Designing a nanobody against an NlpC/P60 domain

The target is an NlpC/P60 domain-containing protein, possibly just one domain of it. The binder is a 125-residue nanobody, numbered sequentially rather than by an antibody scheme. All structures and binding outcomes here are computed, not measured.

Target: MDHYYVVPARMRHDGDRNPPPGALLYWRIPGQRAGHVSIYLGDGLIASNDILAKGRIDIVPADLIEKKWGARYVGWTVPYFPHAVR

Starting binder: QVQLVESGGGVVQPGRSLRLSCAASGSTSSISVMGWYRQAPGKQRELVASIFLRNGTINYADSVKGRFTISRDNSKNTMYLQMNSLKPEDTAVYYCYADAEDIDSDGYSEFYDYWGQGTQVTVSS

In silico complex, binder last:
């Protein structure tokens, strides 16, 4: 299950590799329905769960997701929280 | 269902060019991304180039930037990879791929991967 495409299209930055710090980055893993999401920290770094050890969050280079899992980058959004501002 | 048919592979000398084609047919309106992977013997499959259909954004692997150009002809549902200045390191099976999406009843995306059968590119003296 991949949450990227449920975000409104105007908020999606398909394929753009220049996200601001704090953005959510999205990947699709070939052969799986589930994707992966991480928080971009700036300077090419992400905070990602399960990348170095299951159940742990680690700071790693953003391209490690692609190298280690063969993931395809999808795009980025700012954090999207429907009804969060109501 | 989407079917992908590649063509254009072959054997060429270093420094020459090839153009790969990928024709998509079937339920193509749901395709969100098209692109090319390659796999050399004994290596992992790597992404070469991709084009995001909604906004036209293109990504290239660093090893091919400036030499390869991905493009698309919407009227024919055909994607191309122009490969210039070929090197022996470019020798691989090249696969066309397409990602398609559908929104399920819960409002979440479901992804479908489609792959061609692959076309061999060999760069050798």
């Amino acid at each position: 299950m991949d949450h990227y495409y449920v975000v409104p299209a105007r908020m999606r930055h398909d394929g753009d590799r220049n996200p601001p710090p704090g953005a959510l980055l999205y990947w699709r893993i070939p052969g799986q329905r589930a994707g992966h999401v991480s928080i971009y920290l700036g300077d090419g770094l992400i905070a990602s769960n399960d990348i170095l050890a299951k159940g742990r969050i680690d700071i790693v280079p953003a391209d490690l997701i692609e190298k280690k899992w063969g993931a395809r980058y999808v795009g980025w959004t700012v954090p999207y929280f429907p009804h969060a501002v109501r | 269902q989407v079917q992908l048919v590649e063509s254009g592979g072959g054997v060429v000398q270093p420094g020459r060019s090839l153009r790969l084609s990928c024709a998509a047919s079937g339920s193509t309106s749901s395709i969100s991304v098209m692109g090319w992977y390659r796999q050399a013997p004994g290596k992992q499959r790597e992404l070469v180039a991709s084009i995001f259909l909604r906004n036209g954004t293109i990504n290239y692997a660093d090893s091919v930037k400036g030499r390869f150009t991905i493009s698309r002809d919407n009227s024919k549902n055909t994607m191309y990879l122009q490969m210039n200045s070929l090197k022996p390191e470019d020798t691989a099976v090249y696969y066309c791929y397409a990602d398609a999406e559908d929104i399920d009843s819960d409002g979440y995306s479901e992804f479908y991967d489609y792959w061609g059968q692959g076309t061999q590119v060999t760069v050798s003296s």

The site includes the target's Tyr5 on a helix, a loop around Asp14 and Gly15, and the strand residues Arg28 and Arg72. Initially the binder's CDR2 meets the loop, while CDR3 covers the tyrosine and both arginines. Every mutation is in the binder, and each mutant is built from and compared with the current lead, the best design so far.

Is Y108N an improvement over the starting design? Prediction: no, it's on par. CDR3's Tyr108 rests against the target's Met1 and His3, whereas asparagine finds no lasting partner. Those ring contacts appear dispensable.

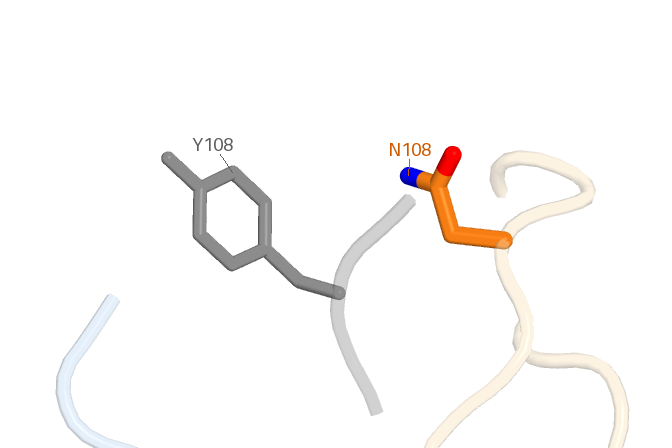
Y108N with the old binder overlaid on the new pose, old side chain gray, new orange and target residues blue, though none is near enough here. The close-ups each come from a single predicted structure, whose polar contacts are dashed; the discussion ignores those that don't recur across predictions.

Do N55Y, Y97L and Y112F leave affinity intact? Prediction: no, it drops sharply. In the lead, CDR2's Asn55 hydrogen-bonds to the target's Asp14 backbone, while CDR3's Tyr97 lies against Arg72 and Tyr112 grazes Arg28. The mutant cannot be placed reliably, leaving the cause open.

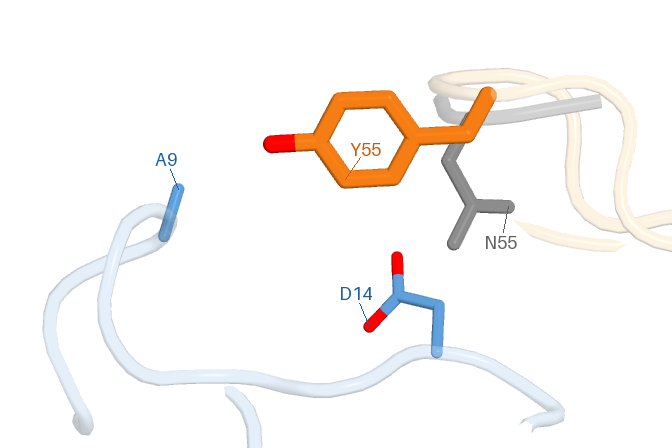
N55Y beside target Ala9 and Asp14.

Up, down or flat: binding after N55G and Y97L? Prediction: far down, again without a dependable binding arrangement. Glycine has no side chain to offer the target's Asp14 backbone, and leucine has no flat ring for Arg72. Either loss could be responsible.

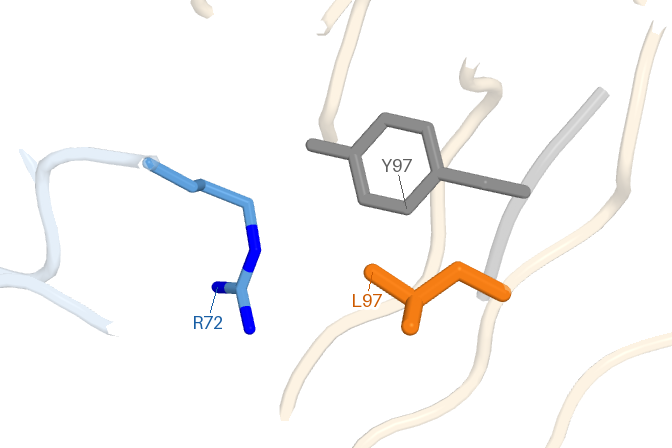
Y97L beside target Arg72.

Is the F111V mutant a tighter or looser binder? Prediction: tighter, and it becomes the current lead. Valine keeps this CDR3 position against the target's Tyr5 and Arg28 and adds a backbone hydrogen bond to Arg28. Framework Tyr37 and Trp115 now reach target Pro30, although some contacts elsewhere lapse. The smaller side chain may let the binder settle closer.

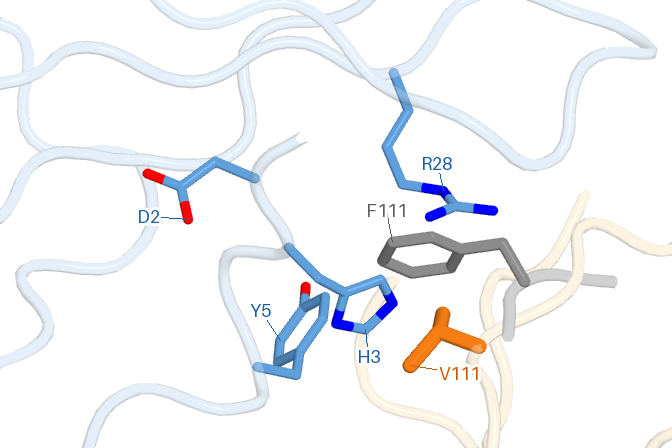
F111V among target Asp2, His3, Tyr5 and Arg28.

Better, worse or tie: T57N, Y97F and D99G together? Prediction: better, and all three carry forward. CDR2's Thr57 only rests on the target's Gly15 in the preceding lead; asparagine also hydrogen-bonds to the Asp14 backbone. Phe97 keeps a ring against Arg72. CDR3's Gly99 gives up the aspartate's salt bridges to Arg28 and Arg72, while binder Glu101 gains one to Arg12. No single mutation can claim the benefit.

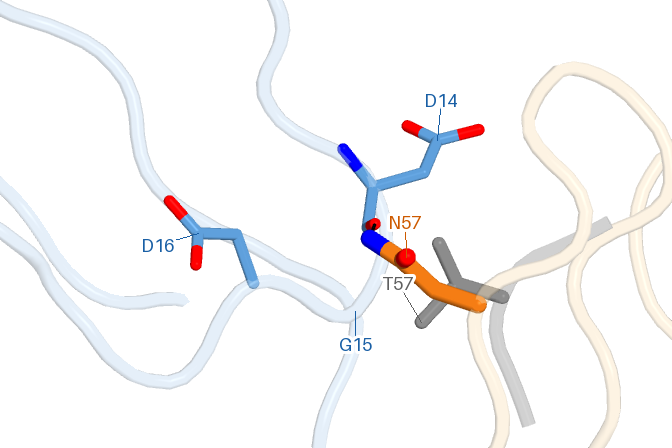
T57N beside target Asp14, Gly15 and Asp16.

Does Y108G improve on the current lead? Prediction: no, it's on par. Tyr108 has no persistent contact in this lead, and glycine merely brushes the target's Val6. Again the ring seems optional.

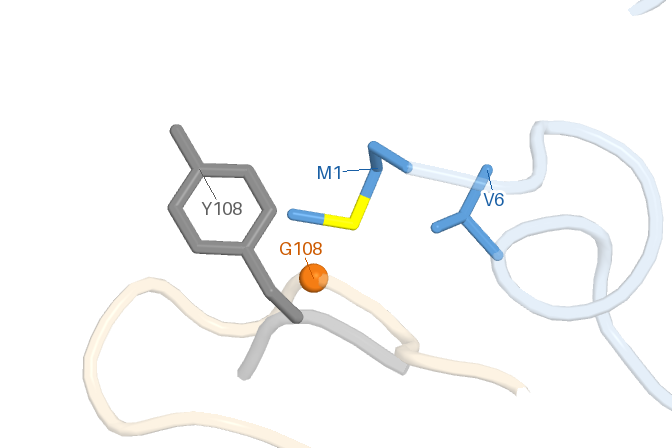
Y108G near target Met1 and Val6.

Does affinity survive F52I, N55K and V111I? Prediction: no, it falls steeply. CDR2's Phe52 covers the target's Asp14, Gly15 and Val74 in the lead. The mutant loses that ring and the Asn55 amide and enlarges residue 111, but its placement is too uncertain to separate their effects.

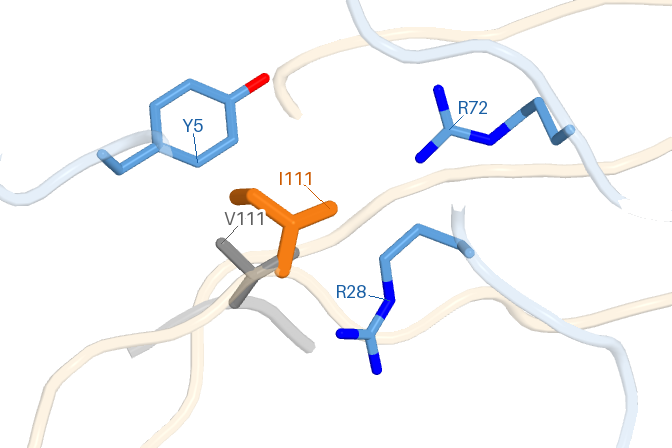
V111I among target Tyr5, Arg28 and Arg72.

Does binding go up, go down or stay flat with D102Y and D104L? Prediction: flat. Neither CDR3 position holds a contact before or after, which probably explains the indifference. Binder Arg54 loses its hydrogen bond to the target's Ala9 backbone without evident cost.

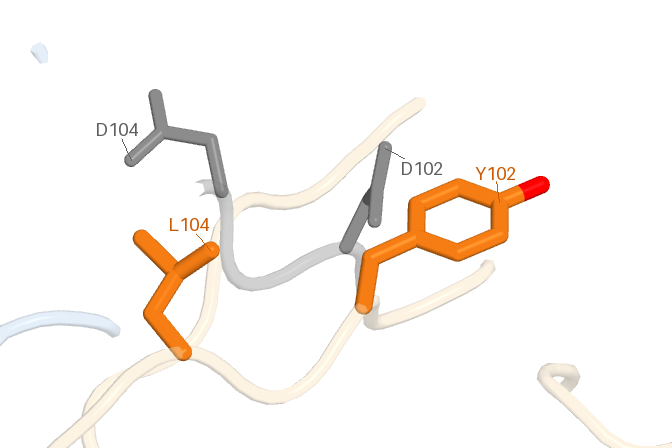
D102Y and D104L, with no target residue close enough to draw.

Do N55R and F97Y make a tighter or looser binder? Prediction: much looser. Arg55 abandons the target's Asp14 for the backbones of Arg10 and Arg12 and leans on His13. Tyr97 still meets Arg72, but framework Tyr37 loses Pro30 and its hydrogen bonds to the Gly70 and Arg72 backbones. Since earlier leads tolerate Tyr97, the long arginine is the likelier culprit, perhaps shifting the whole binder.

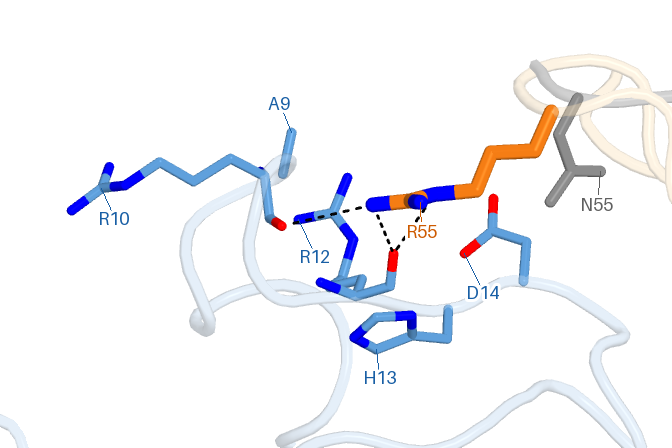
N55R among target Ala9, Arg10, Arg12, His13 and Asp14.

Is the mutant with V33N and N55Y better, worse or a tie? Prediction: far worse. CDR1's Val33 only skims the target's Arg72, while asparagine hydrogen-bonds to both Tyr5 and Arg72. Tyr55, however, loses the Asp14 backbone bond and makes only glancing contacts. That loss may outweigh the new bonds, though neither mutation is tested alone.

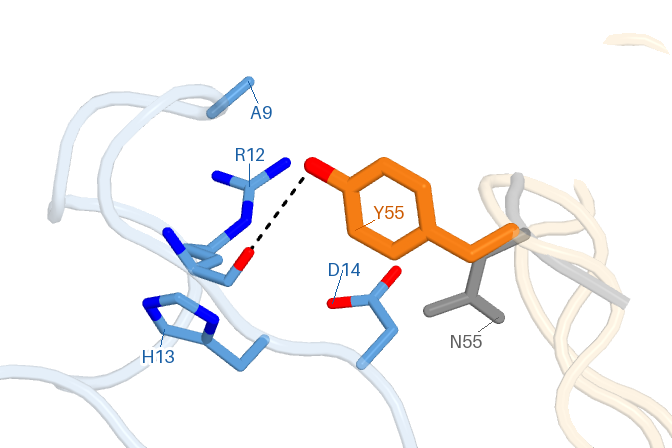
N55Y near target Ala9, Arg12, His13 and Asp14.

Are E101D and V111T an improvement? Prediction: no, they're on par. The shorter Asp101 stays against the target's Tyr5 but loses the Arg12 salt bridge. Thr111, similar in size to valine, keeps Arg28 and trades Tyr5 for a hydrogen bond to Asp2. The gains and losses may cancel.

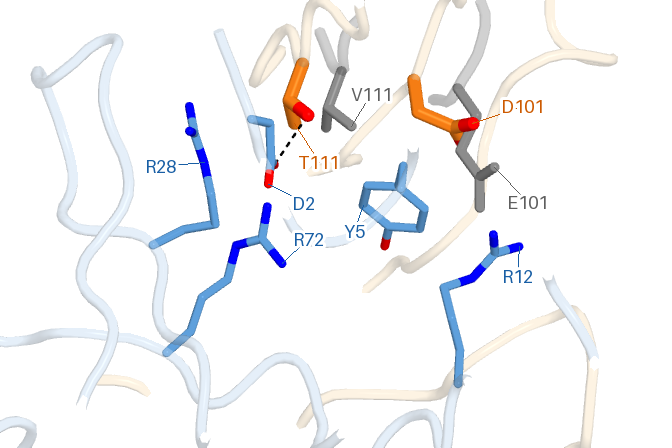
V111T and E101D with target Asp2, Tyr5, Arg12, Arg28 and Arg72.

Do D102Y and E110D leave affinity unchanged? Prediction: no, it actually increases, giving a new lead. Both CDR3 positions previously lack stable partners. Now Tyr102 hydrogen-bonds to the target's Arg33, while Asp110 forms a salt bridge with Arg33, touches Met1 and hydrogen-bonds to the Asp2 backbone. Tyr102 makes no such contact when paired with D104L, so the shorter acid may help position it.

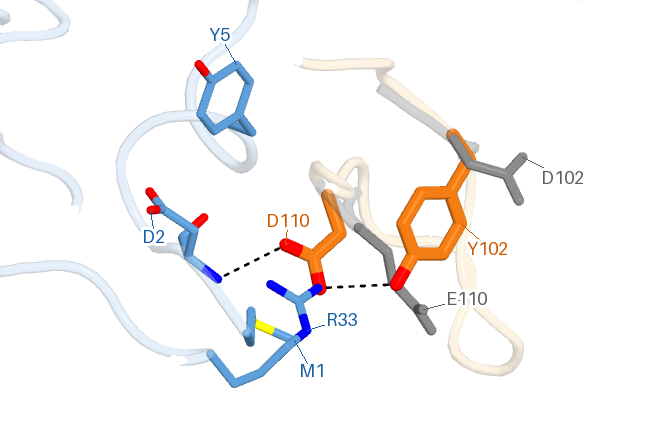
E110D and D102Y with target Met1, Asp2, Tyr5 and Arg33.

Up, down or flat after S109W? Prediction: flat. CDR3's Ser109 scarcely reaches the target's Tyr5 and Val6, whereas tryptophan lies against Tyr5. The added contact brings no clear benefit, and serine stays.

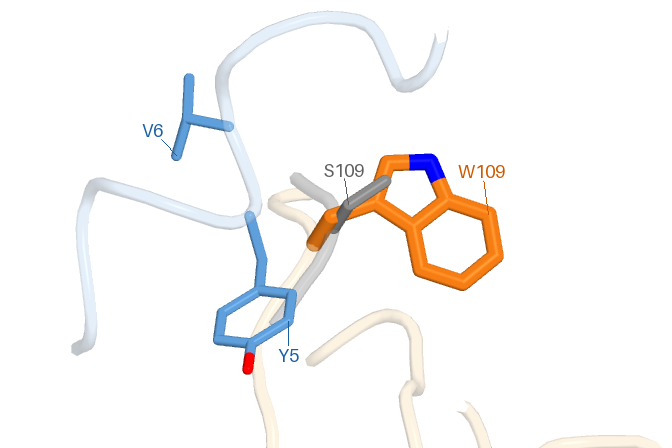
S109W near target Tyr5 and Val6.

Is binding tighter or looser with N57T, D110E and V111F? Prediction: looser. All three restore starting residues. Thr57 loses the bond to the target's Asp14 backbone. Glu110 only grazes Arg33, and both Phe111 and the unchanged Tyr102 lack the lead's hydrogen bonds to it. With the charge at 110 preserved, fit appears to matter too, although the mutations cannot be judged separately.

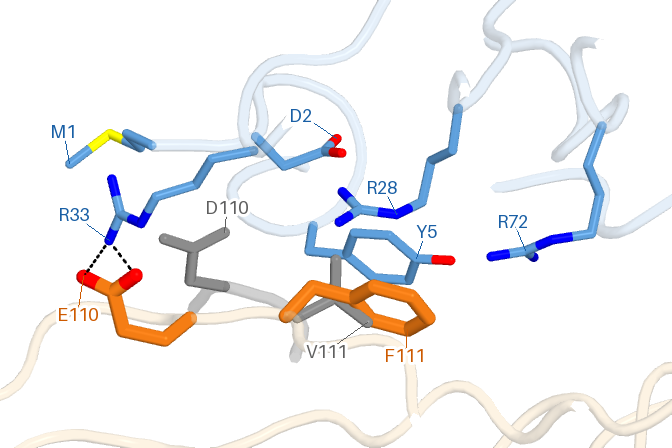
V111F and D110E with target Met1, Asp2, Tyr5, Arg28, Arg33 and Arg72.

Better, worse or tie for F52D, S109G and D110L? Prediction: far worse, with no trustworthy model of the complex. F52D replaces a ring with an acid near the target's Asp14, inviting repulsion, and D110L removes a charge paired with Arg33. Either seems costlier than losing Ser109's faint contacts.

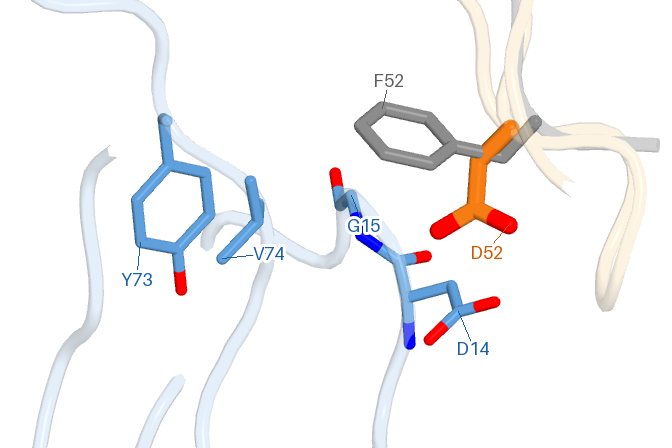
F52D near target Asp14, Gly15, Tyr73 and Val74, with the mutant overlaid on the lead's pose.

Do F52L, N59H and D113W improve on the current lead? Prediction: no, they're a large step backward. Besides removing the Phe52 ring, they replace CDR2's Asn59, which hydrogen-bonds to the target's Gly15 backbone and Arg17, and CDR3's Asp113, which forms salt bridges with Arg28 and Arg72. The mutant's position is unresolved, so blame remains uncertain.

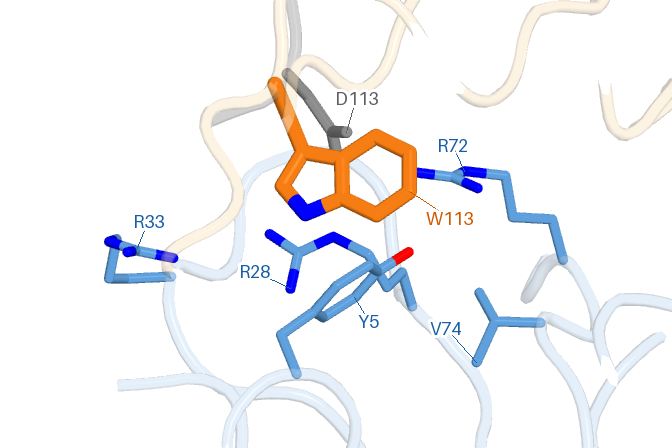
D113W near target Tyr5, Arg28, Arg33, Arg72 and Val74, with the mutant overlaid on the lead's pose.

The best design overall carries T57N, Y97F, D99G, D102Y, E110D and F111V. It is predicted to bind far better than the start, with a confidently modelled interface.

Final binder: QVQLVESGGGVVQPGRSLRLSCAASGSTSSISVMGWYRQAPGKQRELVASIFLRNGNINYADSVKGRFTISRDNSKNTMYLQMNSLKPEDTAVYYCFAGAEYIDSDGYSDVYDYWGQGTQVTVSS

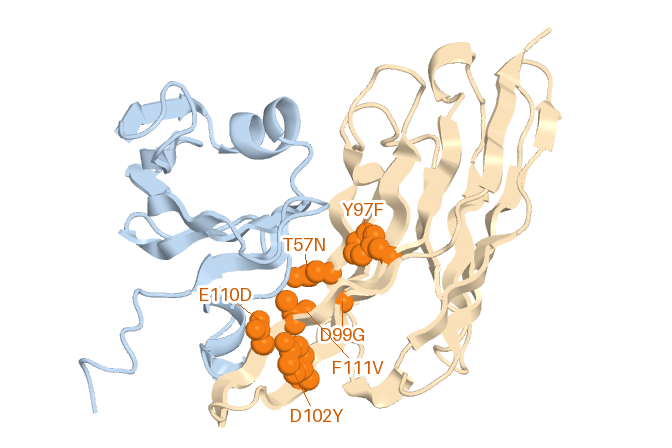
The final complex, target pale blue and binder pale orange, with side chains changed from the start as orange spheres.

Against the target's Asp14 and Gly15 loop, the predictions favor a phenylalanine at binder position 52 and asparagines at 55, 57 and 59 that hydrogen-bond to its backbone. For the target's arginines they favor acids and rings: Asp113 at Arg28 and Arg72, Phe97 at Arg72, and Asp110 with Tyr102 at Arg33. Position 111 prefers compact valine to phenylalanine, the only gain traced to a single mutation. Framework Tyr37 and Trp115 support the interface at target Pro30, while positions 104, 108 and 109 appear tolerant.

The predictions argue against replacing Phe52 or Asn55, or putting leucine at 97. Every such mutant fares far worse, although each carries other mutations too. Extra contacts alone do not ensure better predicted binding, especially when they come at the expense of the hold on the Asp14 loop.